# A nanobody against a bacterial HTH marR-type domain-containing protein

Target sequence: MVRKFSSEFEKPADSPGFLLWQVSNLWQRKQRDTLKTLDVTHTQFVLLTTLLWLEQLNEPITQVQLAHHTKVDVMMTSQVLRTLEKKELVHRSSHPADTRANQIHTTMKGKEIVAKALPMVEQVDREFFSRGIGDCEQFVQLFQQLLNESR

Starting nanobody, numbered sequentially along the chain: EVQLLESGGGLVQPGGSLRLSCAASGRTSSLSYVGWFRQAPGKGREFVATINLIVDVTYYGDSVKGRFTISRDNSKNTAYLQMNSLRAEDTAVYYCAASRWFFYGSIWPESYDYWGQGTQVTVSS

All structures and binding changes here were predicted by computer, not measured at the bench.

## CDR3 against the target's helices

Swapping binder Ser32 to Asp, Phe103 to Met, Trp108 to His and Ser111 to Thr was expected to weaken binding greatly. No reliable pose emerged. Phe103 had rested on target Val46 and Thr49, and Trp108 on target Cys136 and Val140, so disturbing both hydrophobic contacts may have been costly.

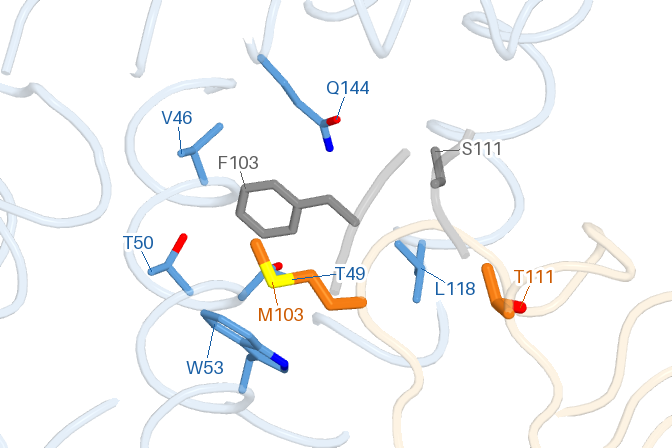
Phe103 to Met and Ser111 to Thr near target Val46, Thr49 and Gln144, with old side chains gray, new ones orange and target residues blue. In every panel, a dashed line is a polar contact in that particular model; the text counts only contacts that most of the models share.

The Ser30 to Arg, Asn52 to Asp, Arg100 to Lys and Phe102 to Gly variant was predicted to be a far weaker binder than the start. It could not be placed convincingly. Phe102 had covered target Thr49, Leu52, Trp53 and Val114; glycine would bare that surface and loosen the loop, a possible cause among several.

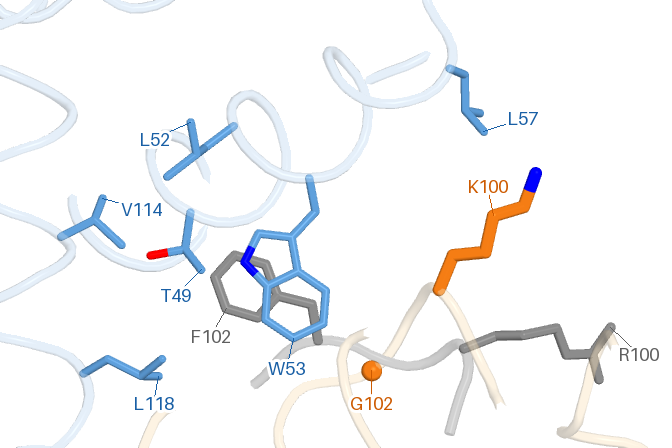
Phe102 to Gly and Arg100 to Lys beside target Thr49, Leu52 and Trp53.

Following Asn52 to Ile and Ser106 to Arg, the nanobody was modelled to bind much less tightly. Again the pose was uncertain. Asn52 had only grazed target Leu118, but Ser106 had hydrogen-bonded to target Glu122 through both backbone and hydroxyl. Despite its complementary charge, arginine may have been too long for that close fit.

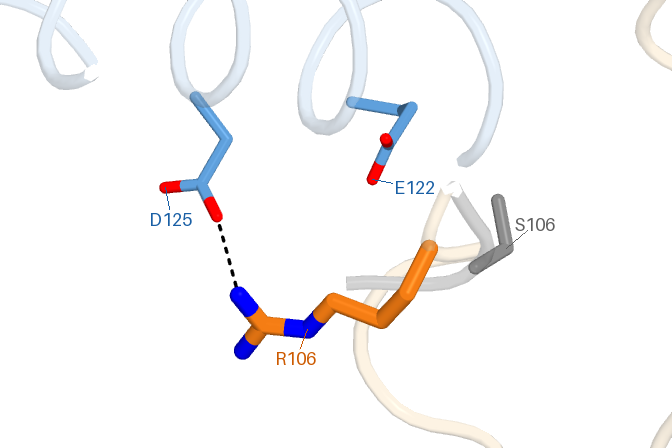
Ser106 to Arg near target Glu122 and Asp125.

With Val57 to Ile, Arg100 to Asn, Phe103 to Gly and Trp108 to Tyr, the predicted grip was far looser. Ile57, in CDR2, added target Leu118 to its contacts, but CDR3 suffered. Position 100 lost its backbone hydrogen bond to target Trp53, Gly103 left target Val46 and Thr49, and Tyr108 merely brushed target Arg126.

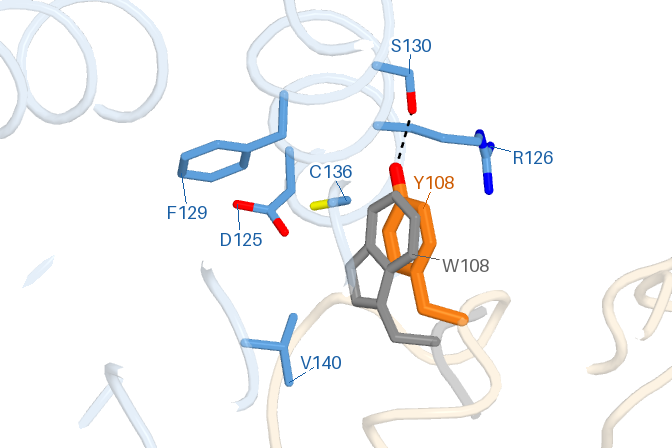
Trp108 to Tyr among target Arg126, Phe129, Cys136 and Val140.

The model suggested that Ser32 to Phe with Tyr104 to Asp left affinity far lower. No dependable pose was found. Tyr104 had nestled among target Trp27, His42, Phe45 and Val121, hydrogen-bonding to the histidine. Aspartate probably suited neither this largely hydrophobic pocket nor the acids nearby. The start remained the running best.

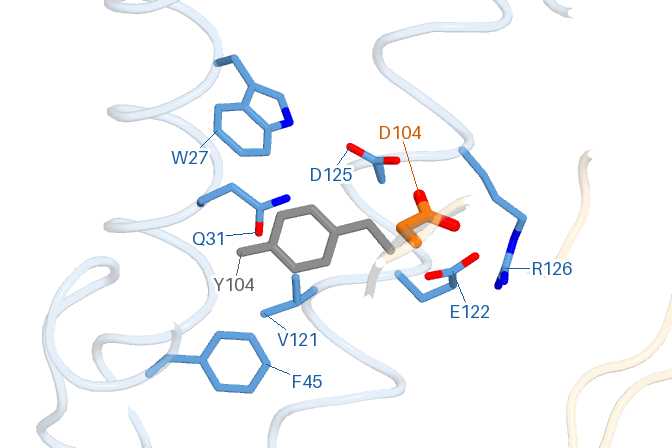
Tyr104 to Asp, laid onto the earlier pose, near target Trp27, Phe45, Glu122 and Asp125.

## Around target Glu122 and Glu137

With Tyr59 to Ser and Glu110 to Met in place, the binder's hold was predicted to tighten. Glu110 had sat close to target Glu137, acid against acid. Neutral methionine lay on target Cys136, Glu137 and Val140, plausibly relieving that repulsion. In CDR2, Ser59 traded the tyrosine's packing for a hydrogen bond to target Arg126. Both swaps entered the running best.

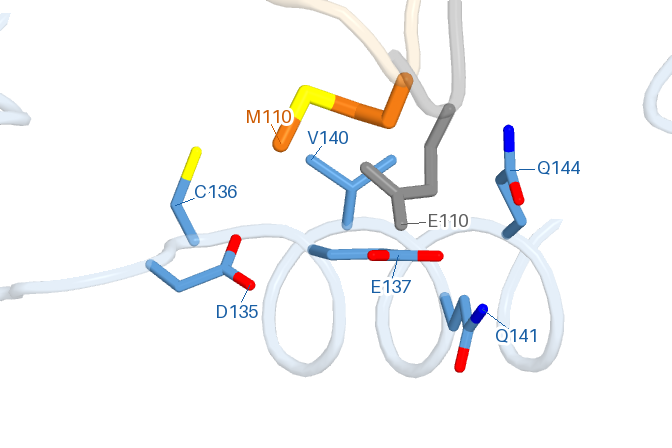
Glu110 to Met beside target Cys136, Glu137 and Val140.

Asn52 to Phe with Tyr104 to Asp was expected to weaken binding sharply. Phe52 lay against target Leu118, as the asparagine had in the running best. Asp104 lost the tyrosine's pocket contacts and ended up near target Asp125, supporting the idea that negative charge was unwelcome here.

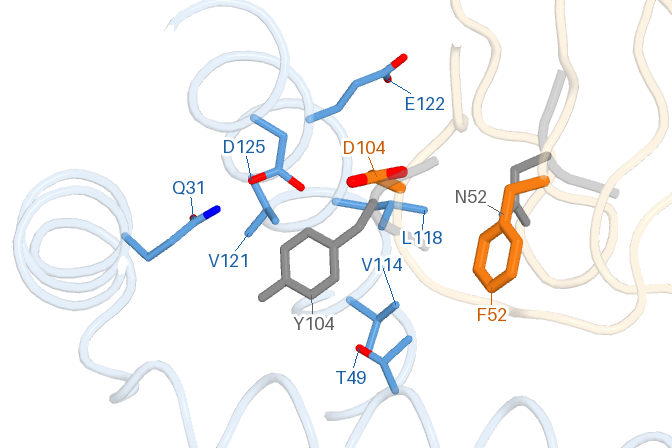
Tyr104 to Asp and Asn52 to Phe, with target Leu118, Glu122 and Asp125.

The Ser59 to Tyr, Phe102 to Pro and Met110 to Ser variant came out as a stronger predicted binder than the running best. The restored Tyr59 lay across target Pro119, Glu122 and Arg126, while Ser110 hydrogen-bonded to target Glu137 through backbone and side chain. Pro102 kept only target Trp53 from the phenylalanine's contacts, so broad coverage there was apparently dispensable; unlike glycine, proline may have stiffened the loop. This became the running best.

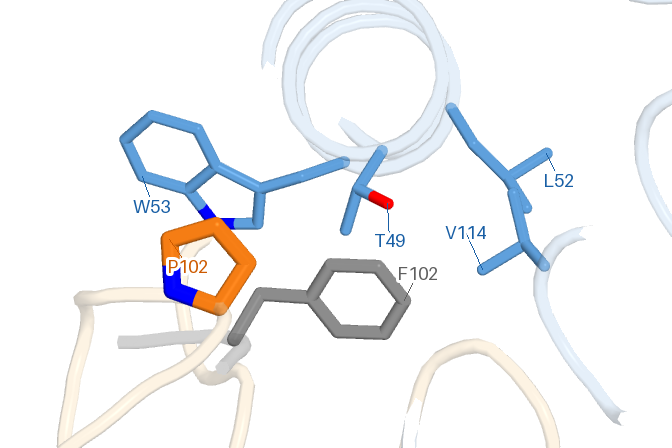
Phe102 to Pro near target Thr49, Leu52, Trp53 and Val114.

## The Trp53 and Phe45 surfaces of the target

After Ser32 to Ala, Ile54 to Trp, Tyr104 to His and Pro109 to Tyr, the nanobody was modelled to bind far less tightly. Trp54 spread onto target Thr49 and Gln56, and Tyr109 engaged target Glu137. His104, however, kept none of the tyrosine's packing and instead hydrogen-bonded to target Asp125. Losing that hydrophobic burial may have outweighed the gains.

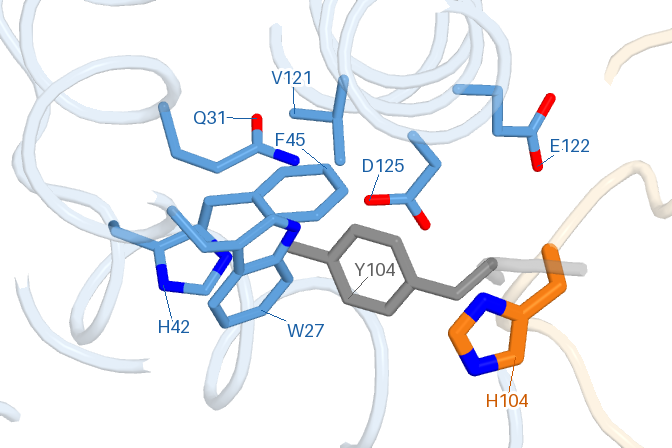
Tyr104 to His among target Trp27, His42, Val121 and Asp125.

For Trp101 to Gly, Ile107 to Tyr and Trp108 to Tyr, predicted binding was about the same as the running best's. Trp101 had lacked a stable contact, whereas Gly101 made a backbone hydrogen bond to target Trp53. Tyr107 added target Glu122, and Tyr108 stayed on target Cys136. Lost backbone bonds from binder Ser30 and Leu31 perhaps offset the gains, and the swaps were not kept.

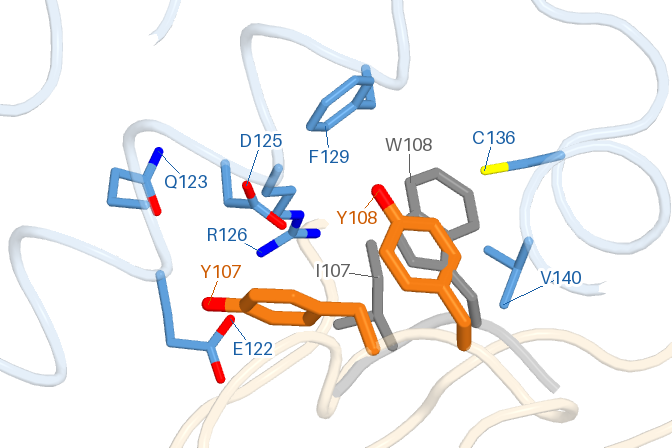
Trp108 to Tyr and Ile107 to Tyr near target Glu122, Arg126 and Cys136.

The model suggested that Phe103 to Gly, Gly105 to Ser and Trp108 to Tyr lowered affinity. Ser105 gained hydrogen bonds to target Glu122, but binder Ser106 lost one. Gly103 gave up target Phe45, Val46 and Thr49 entirely. Since Tyr108 had just been tolerated and still touched target Cys136, the missing ring at 103 seemed the likelier cause.

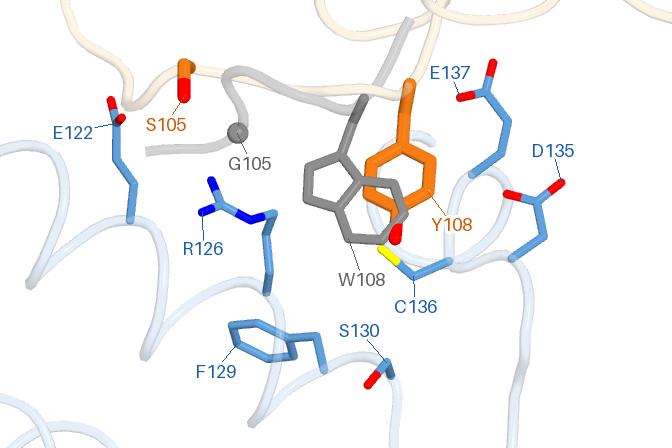
Trp108 to Tyr and Gly105 to Ser, with target Glu122, Cys136 and Glu137.

Given Ser29 to Leu, Leu53 to Ser, Tyr59 to Phe and Phe103 to Val, the computed hold stayed roughly level. Leu29 and Ser53 hydrogen-bonded to target Gln56, and Phe59 retained target Pro119 and Glu122. Val103 still touched target Phe45 and reached Leu118, suggesting that a smaller hydrophobe could serve in this company. The running best was unchanged.

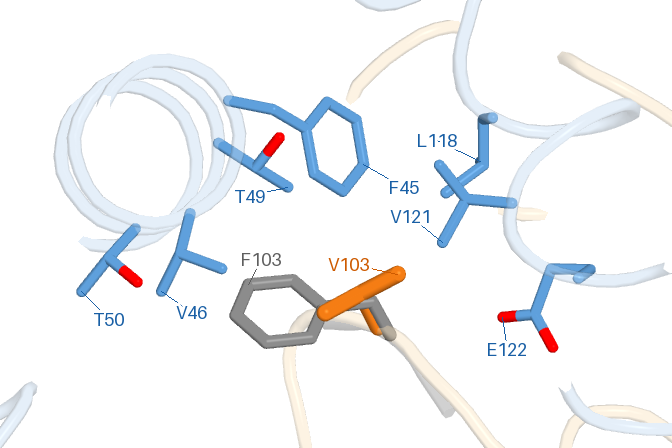
Phe103 to Val among target Phe45, Val46, Thr49 and Leu118.

Trp101 to Gly, Tyr104 to Phe, Trp108 to Tyr and Pro109 to Arg were together expected to improve binding. Without the hydroxyl, Phe104 lost the bond to target His42 and lay on target Phe45, Val46 and Thr49, while binder Phe103 picked up target Leu52. Gly101 and Arg109 made backbone hydrogen bonds to target Trp53 and Glu137 respectively, and Tyr108 touched target Cys136 and Glu137. Gly101 and Tyr108 had appeared earlier without a net gain, which pointed toward 104, 109 or the combination. All were carried into the running best.

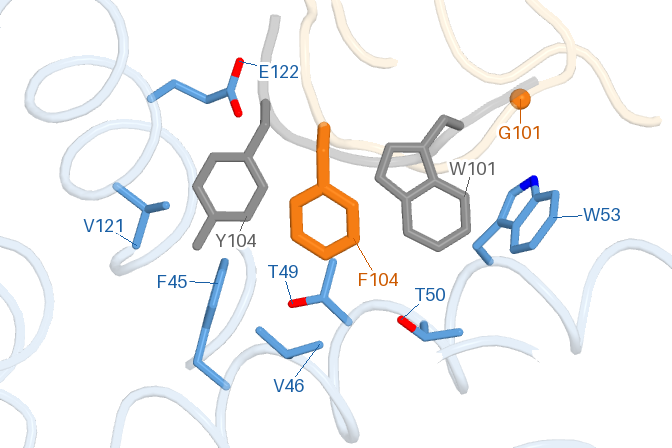
Tyr104 to Phe and Trp101 to Gly, with target Phe45, Val46, Thr49 and Trp53.

## Where CDR2 and CDR3 meet the target

The Asn52 to Asp, Tyr59 to Arg and Phe104 to Leu variant was predicted to be much the weaker binder. Arg59 formed a salt bridge with target Glu122, while binder Gly105 and Ser106 lost their backbone bonds to it, so the arginine may have competed with CDR3. Leu104 exchanged target Val46 for Leu118, and Asp52 stayed at the margin.

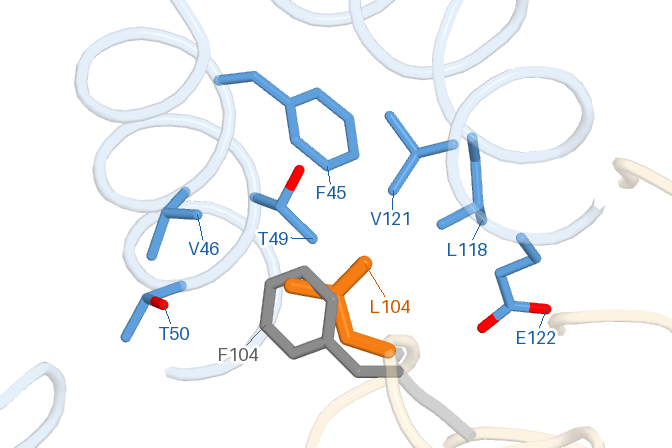
Phe104 to Leu near target Phe45, Val46, Thr49 and Leu118.

Following Gly101 to Trp, Pro102 to Phe, Phe104 to Tyr and Tyr108 to Trp, modelled binding fell steeply. These reversions restored the original aromatics. Phe102 regained its broad patch, Tyr104 returned to target His42, and Arg109 even formed a salt bridge with target Glu137. But binder Phe103 lost target Leu52, Trp53 and Leu118, and the backbone bond at 101 vanished. The contacts did not fully explain the drop, though the loop's overall seating may have mattered more than its bulk.

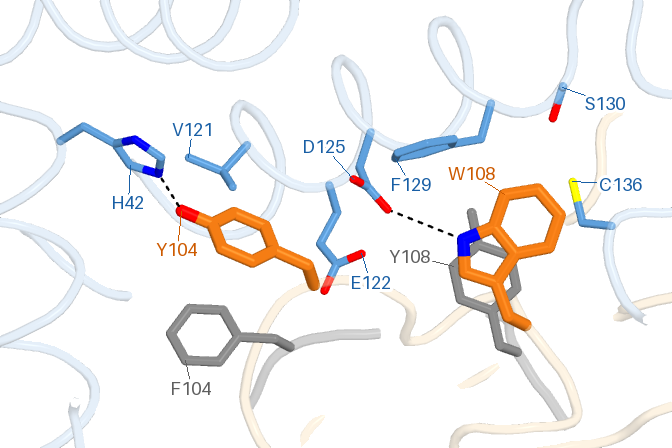
Phe104 to Tyr and Tyr108 to Trp, with target His42, Val121, Phe129 and Cys136.

The model suggested that Ser30 to Tyr, Ile54 to Tyr, Tyr108 to Ser and Arg109 to Lys left affinity below the running best's. Tyr30 gained a backbone bond to target Trp53, and Lys109 paired with target Asp135 in place of the backbone bond to Glu137. Tyr54 hydrogen-bonded to target Gln56 but lost Leu52 and Lys111, and Ser108 made no lasting contact. The new polar contacts apparently did not repay the lost packing.

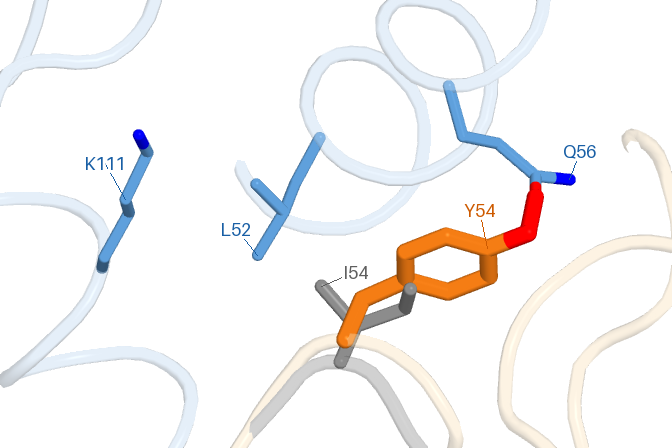
Ile54 to Tyr beside target Leu52, Gln56 and Lys111.

## What this target wants

The best design overall carried Trp101 to Gly, Phe102 to Pro, Tyr104 to Phe, Trp108 to Tyr, Pro109 to Arg and Glu110 to Ser. It had a confidently modelled interface and was predicted to bind far better than the start.

Final sequence: EVQLLESGGGLVQPGGSLRLSCAASGRTSSLSYVGWFRQAPGKGREFVATINLIVDVTYYGDSVKGRFTISRDNSKNTAYLQMNSLRAEDTAVYYCAASRGPFFGSIYRSSYDYWGQGTQVTVSS

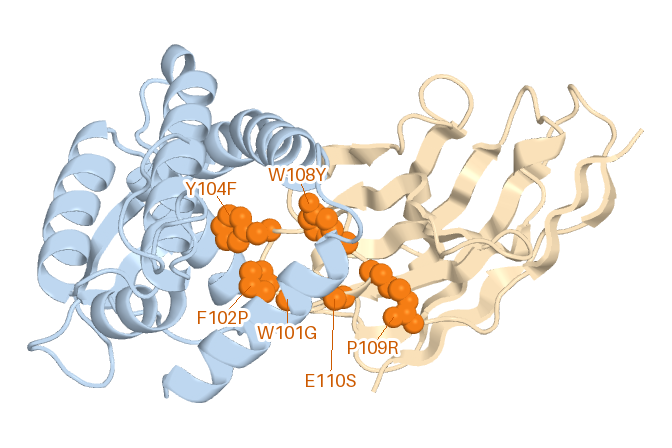
The whole final complex, target pale blue and binder pale orange, with side chains that differ from the start as orange spheres.

The predictions favored hydrophobic side chains at binder 103 and 104, with a phenylalanine pair covering target Phe45, Val46, Thr49, Leu52 and Leu118. Just before them, compact Gly101 and Pro102 sat against target Trp53. Small residues at 105 and 106 hydrogen-bonded to target Glu122, an aromatic at 108 rested on target Cys136, and the Arg109 backbone and Ser110 held target Glu137. In CDR2, aliphatic Ile54, Val55 and Val57 covered target Leu52, Ala115 and Pro119, while framework Tyr60 and Asp62 engaged target Arg126.

The predictions disfavored designs with an acid at 110, aspartate or histidine at 104, glycine at 102 or 103, serine at 108, or arginine at 59 or 106. Because swaps always came in groups, these preferences were inferred from combinations rather than isolated.